A single leucine on one of the target's helices draws side chains from both helices of the starting binder, with charged residues on either side of it. The target is an orphan protein from Pseudoalteromonas, possibly just one domain of it, and the binder is a 66-residue miniprotein.

Target: MSNQDITALKHAFTSDKLFYDDANFPRGFSRSGNFTLLEAEILENYGAILQALHKKTVQPSNDLQTQFVKTLQGEQEPSNAFEKAWLKYLKLTTNAARFHTVFGKSKSTGSEISYGRQIEEF

Starting binder: SEEEIERDFMEEVRELYEQYMREYREMRESGGASEEELREHFRTFLHFLMRRLMRFIRRLAEAQQQ

Here is the predicted structure of the unmutated complex.
């Protein structure tokens, strides 16, 4: 089974902040051509807490969040929709920055990733 | 213009519907999607459709108040 119960995941990652990345996805995640509809919804509604866990600005507060952090550290294979969506987002947004760092170019600190409510979708 | 706003909305909805249908067909062809997964996929489609509709309504109201 490639996905854990989506209802349980939504409860475990509950967030009251929207996530948006105007620099990389100016038309939003759902219109970028890069994400399924579910992936886009996960990023928009939960990306803020996923980023906070990734950057360690909050500590994991439950088993699913702990699992998410372990997956990001490479300790296990991605196993649910939240982990897969976030890793896909990272691949699309940080591999270019990582290549720039490897070749001596600067990268954006905190990247172009926006926090909280930004420009409305439309 | 209101005509431009209407065209943009119709294009955005068509794009969304086409993406939904591609994903739905893939889920059905795989044979592995449960009824719950199909329902969640449809709910996600409705989520984005409502977002586009509310934006369209807001833009029309703004254009009529100019």
């Amino acid at each position: 089974m490639s996905n854990q119960d989506i209802t349980a995941l939504k409860h475990a990652f509950t967030s009251d902040k929207l996530f948006y990345d105007d620099a990389n996805f100016p038309r939003g995640f759902s219109r970028s051509g890069n994400f399924t509809l579910l992936e886009a919804e996960i990023l928009e509604n939960y990306g803020a807490i996923l980023q906070a866990l990734h950057k360690k600005t909050v500590q994991p507060s439950n088993d699913l969040q702990t699992q998410f952090v372990k997956t990001l550290q490479g300790e296990q294979e991605p196993s649910n929709a939240f982990e897969k969506a976030w890793l896909k987002y990272l691949k699309l947004t940080t591999n270019a920055a990582r290549f720039h760092t490897v070749f001596g170019k600067s990268k954006s600190t905190g990247s172009e990733i926006s926090y909280g409510r930004q420009i409305e979708e439309f | 213009s209101e005509e431009e706003i209407e065209r943009d909305f119709m294009e955005e909805v068509r794009e969304l519907y086409e993406q939904y249908m591609r994903e739905y067909r893939e889920m059905r062809e795989s044979g592995g999607a449960s009824e719950e997964e199909l329902r969640e996929h449809f709910r996600t489609f409705l989520h984005f459709l409502m977002r586009r509709l509310m934006r369209f309504i807001r833009r029309l109201a703004e254009a009529q108040q100019q």

That leucine is target L37. To one side lie the target's loop residues R27, S30 and R31, and to the other its helical residues I6, K10, E41 and E44. All structures here are computed, and each effect comes from comparing modelled interfaces rather than from measurement. Replacements always refer to the binder, and each mutant is built on the current lead, initially the starting design.

The predicted binding call for E37D with R51K is a gain. Both sit on helix 2, where position 37 has no steady contact before or after. K51 keeps the arginine's salt bridge to target E44 and adds packing against it, which may outweigh binder T44 losing its hydrogen bond to target E41. This mutant becomes the current lead.

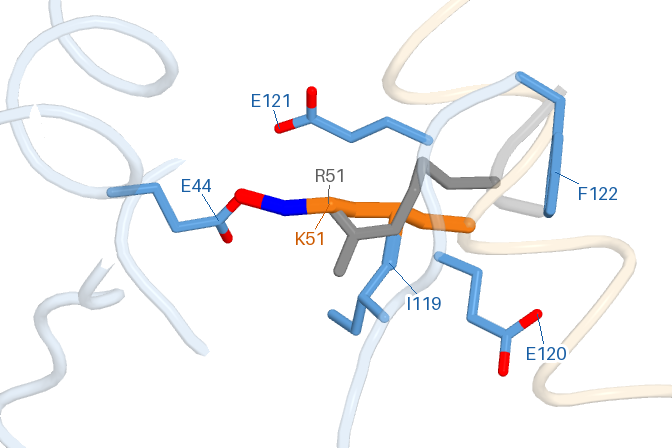
R51K beside target E44 and I119 to F122, with the old side chain gray, the new one orange and target residues blue. Dashes in these pictures mark polar contacts in a single prediction; the discussion ignores those that don't recur across predictions.

For the mutant with E40I and K51A, predicted binding persists at about the same strength. On helix 2, I40 still packs on target I6 but gives up both a salt bridge to target K10 and a repulsion from target E41. A51 loses target E44, while binder T44 regains its hydrogen bond. These effects may cancel, and the lead stays.

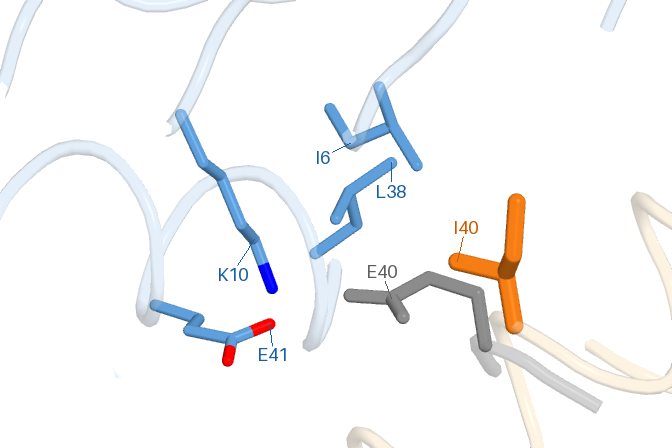
E40I with target I6, K10, L38 and E41.

Together, L16M, H47L and R52Q are predicted to weaken binding greatly. M16, on helix 1, no longer packs on target L37. On helix 2, L47 only grazes target E41 and cannot make the histidine's hydrogen bond to target E44, while Q52 loses target S30 and R31. The damage may be cumulative.

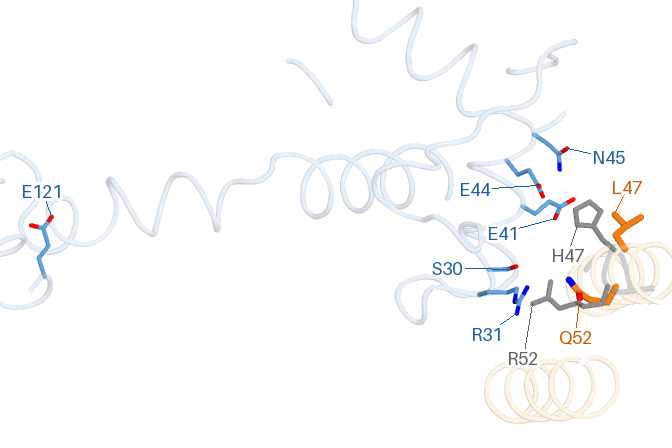
H47L and R52Q with target S30, R31, E41, E44, N45 and E121.

Computed against the current lead, E12D with E23K and R55E is negative for binding. D12 forms salt bridges to target R27 and R31 but stops packing on R31, and E55 turns repulsion from R31 into attraction. K23, however, loses the glutamate's packing on target T36 and L37 and its hydrogen bond to the L37 backbone. Better charge pairing apparently cannot repay the lost helix 1 contacts.

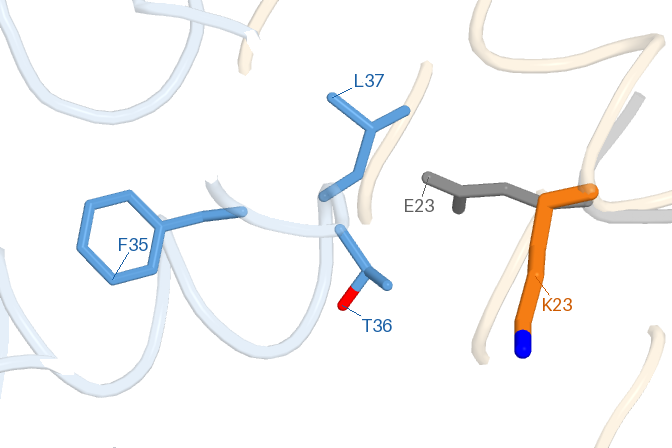
E23K with target F35, T36 and L37.

The predicted call for E40Y, K51V and R52K, all on helix 2, is a loss. Y40 packs on target I6 and L38 and hydrogen-bonds to K10, but V51 abandons target E44. K52 remains unfavorably near target R31 without the arginine's packing or its hydrogen bond to target S30. The binder also shifts position, making blame hard to assign.

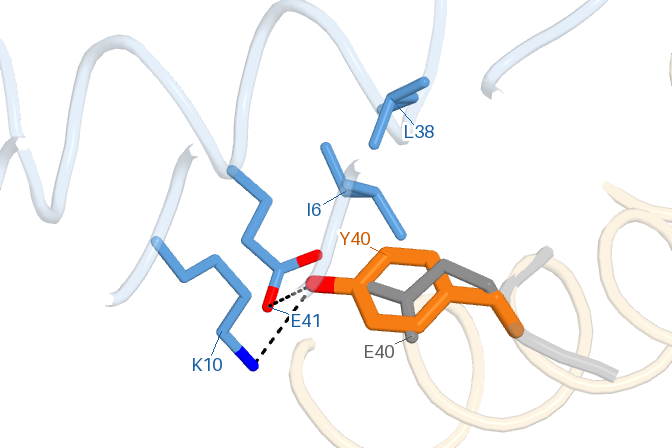
E40Y with target I6, K10, L38 and E41.

With L16R and E40D, the expected strength of binding shrinks sharply. The model cannot place this mutant reliably, so its contacts are unknown. Plausibly, arginine suits the leucine's place against target L37 poorly, and the shorter aspartate reaches target I6 and K10 less easily.

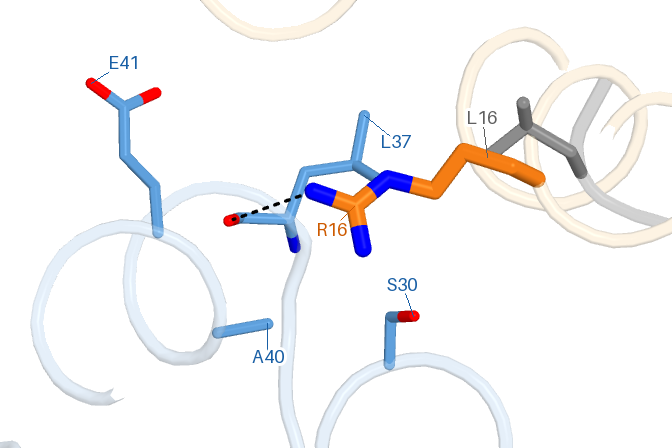
L16R with target S30, L37, A40 and E41.

H47R, L53F and F56Y together strengthen predicted binding. Of these helix 2 positions, only 47 steadily contacts the target. The histidine packs on target E41 and hydrogen-bonds to E44, whereas the arginine forms a salt bridge with E41, despite lying near target K10. That pairing is a likely contributor, though the aromatic replacements could act indirectly. All three enter the current lead.

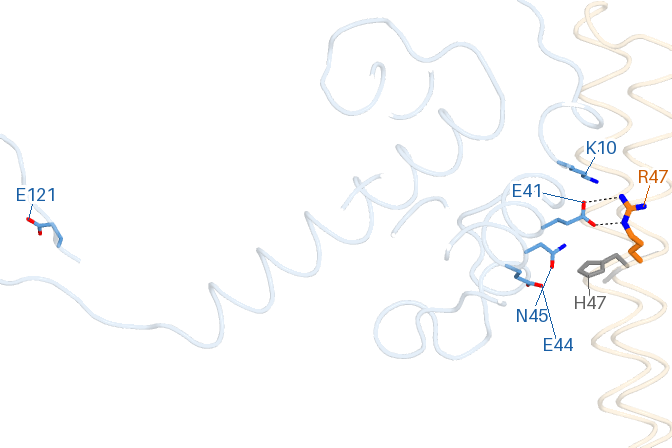
H47R with target K10, E41, E44, N45 and E121.

Set against that lead, T44K with F45I and F48K computes as strongly negative for binding, and no dependable binding arrangement emerges. In the lead, this stretch of helix 2 covers target L37: T44 packs on L37 and E41, F45 brushes L37, and F48 spans target S30, L37, A40 and E41. Burying lysine charges here is probably costly.

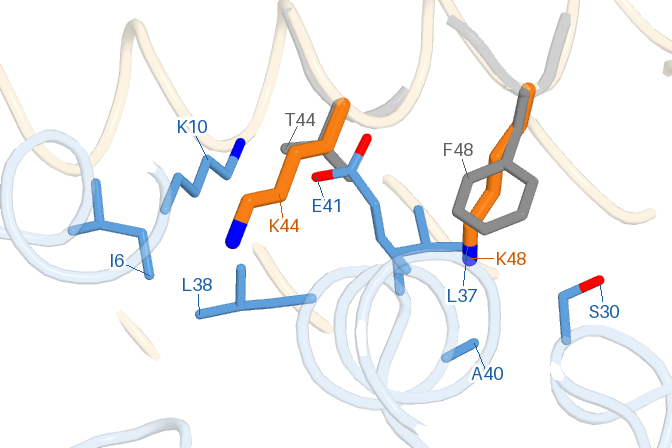
F48K and T44K laid onto the earlier design's pose, with target I6, K10, S30, L37, L38, A40 and E41.

For L38I with H41N, the predicted call is essentially no change. On helix 2, position 38 has no steady contact with either side chain, and position 41 merely skims target L37 with both. There seems little here to gain or lose, and neither replacement is kept.

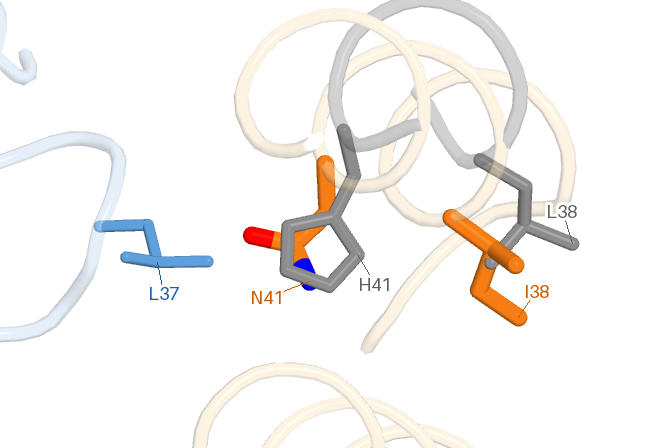
H41N and L38I with target L37.

For the mutant carrying L16H, Y24H and Q65N, modelled binding diminishes. Positions 24 and 65 make no steady contact either way. H16 leaves target L37 to hydrogen-bond with target S30 and pack on R31, while binder F45 settles against L37. Binder R52 loses its own hydrogen bond to S30, suggesting that it and H16 compete for the loop.

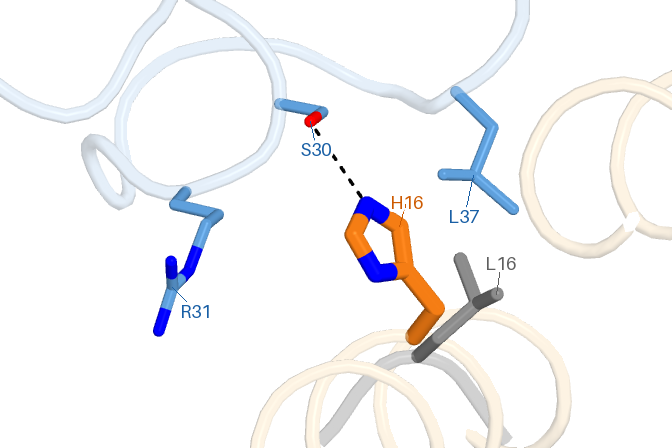
L16H with target S30, R31 and L37.

E6L with L16H is predicted to weaken binding. Position 6, on helix 1, has no steady contact, and H16 again takes target S30 from binder R52. Binder K51 gains a hydrogen bond to target N45, but binder E40 slips off target I6. The repeated pattern hints that histidine fits poorly in these surroundings.

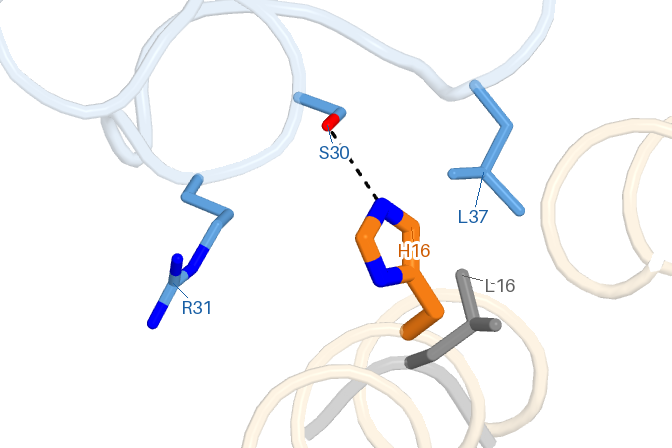
L16H with target S30, R31 and L37.

Compared with the current lead, E12L, E15D and Q19N give a strongly negative prediction for binding. Along helix 1, L12 packs on target R31 but forfeits the salt bridge, while D15 keeps its bridges to target R27 and R31. N19 moves its hydrogen bond from the backbone of target F35 to that of S30. Binder L16 also loses target L37, and binder E40 loses target I6 and K10, so the disruption appears to spread.

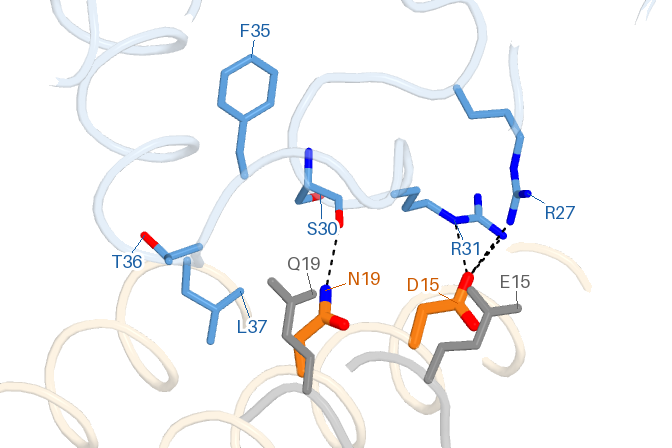
Q19N and E15D with target R27, S30, R31, F35, T36 and L37.

The computed call for E15D, F45R and F48Y is a large loss, with no trustworthy placement on the target. Since D15 can evidently reach the target's arginines, suspicion falls more on helix 2. There, R45 would bring charge near target L37, and Y48 would add a hydroxyl where phenylalanine packs closely.

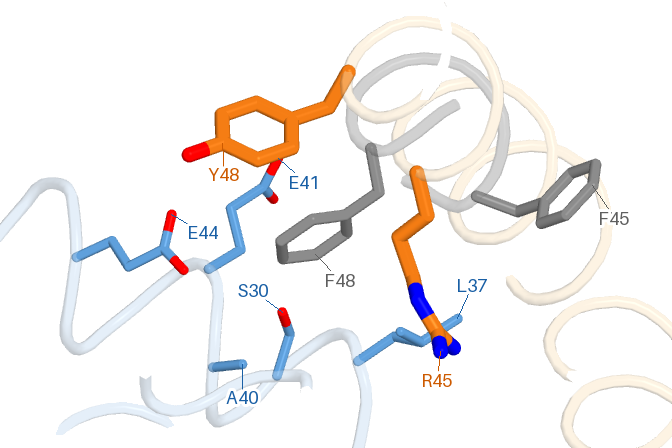
F48Y and F45R laid onto the earlier design's pose, with target S30, L37, A40, E41 and E44.

With L16H, H41N and R52I, the predicted strength of binding grows. H16 hydrogen-bonds to target S30 and packs on S30 and R31, and binder F45 packs on target L37, though binder Q19 loses its hydrogen bond to the target F35 backbone. Neither N41 nor I52 makes steady contact. Removing R52 may leave the loop to H16 while ending a repulsion from target R31, which would fit the earlier L16H losses, although no mutant isolates this. The set becomes the current lead.

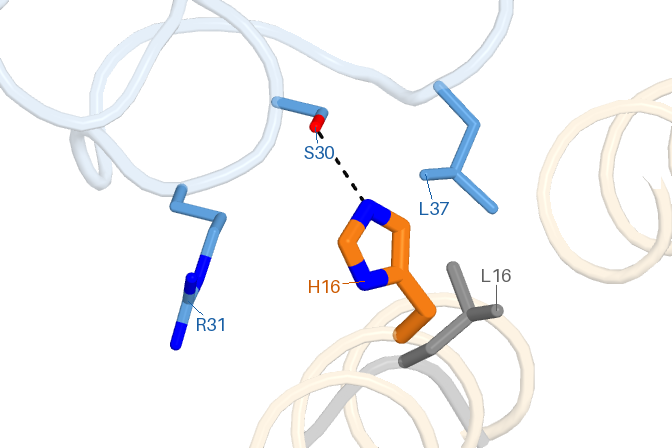
L16H with target S30, R31 and L37.

E15K with Y20L is expected to weaken binding severely, and the model finds no convincing complex. Both lie on helix 1, where E15 pairs with target R27 and R31 and Y20 lightly touches target L37. Reversing the charge opposite those arginines is the likelier problem.

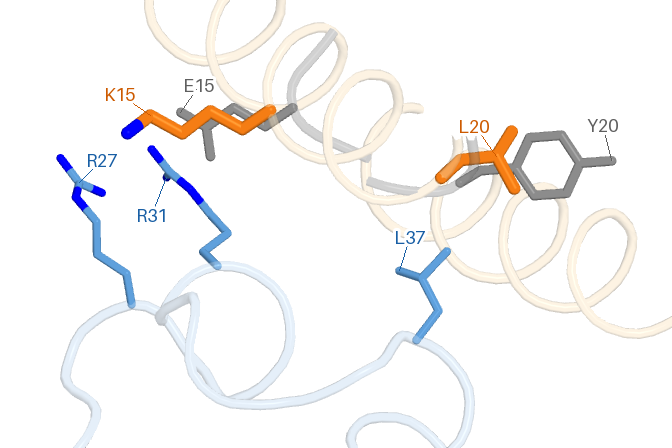
E15K and Y20L with target R27, R31 and L37.

Computed against the lead, E11I with T44H is deeply negative for binding, leaving the binder's position uncertain. E11 only grazes target R27 and R31, whereas T44 packs on target L37 and E41. Histidine, like lysine before it, may be too large for the threonine's space.

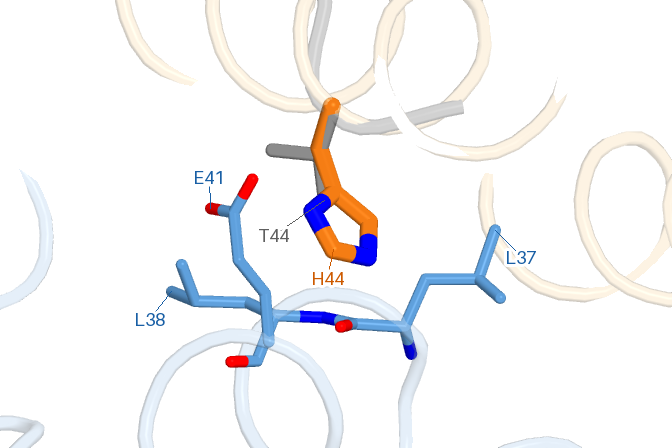
T44H laid onto the earlier design's pose, with target L37, L38 and E41.

The predicted call for E23Q, D37T and E40R is a large loss, again without a reliable complex. In the lead, D37 just brushes target N3, E23 holds target T36 and L37, and E40 packs on target I6. Glutamine may accept the L37 backbone hydrogen bond less well, and R40 would bring positive charge near target K10.

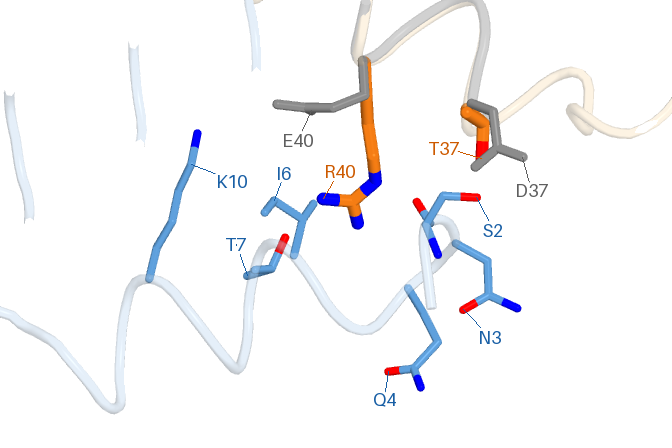
E40R and D37T laid onto the earlier design's pose, with target S2, N3, Q4, I6, T7 and K10.

The best design overall carries L16H, E37D, H41N, H47R, R51K, R52I, L53F and F56Y. Its interface is confidently modelled, and it is predicted to bind far better than the start.

Final binder: SEEEIERDFMEEVREHYEQYMREYREMRESGGASEEDLRENFRTFLRFLMKIFMRYIRRLAEAQQQ

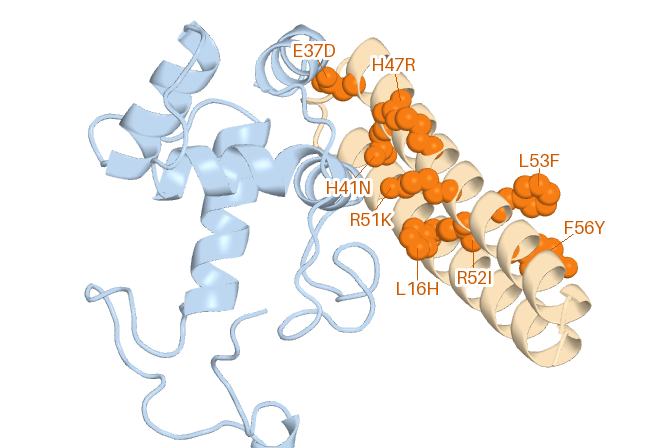
The final complex, target pale blue and binder pale orange, with side chains that differ from the start as orange spheres.

Because replacements come in groups, the lessons for single positions are inferences. The predictions favor close packing around target L37, with phenylalanines at binder positions 45 and 48, a compact threonine at 44 and glutamine at 19. They also favor glutamate at 23, where it packs on the target and bonds to the L37 backbone.

Around that core, the predictions favor complementary charge: glutamates at binder positions 12 and 15 facing the target's R27 and R31, arginine at 47 for target E41, and lysine at 51 for target E44. Binder position 40 packs on target I6, as either glutamate or isoleucine. Histidine at 16 suits target S30 and R31, but is favored only alongside I52 and N41. The predictions argue against larger side chains at 44, added charge or polarity at 45 and 48, loss of the acid at 23, and positive charge at 15 opposite the target's arginines.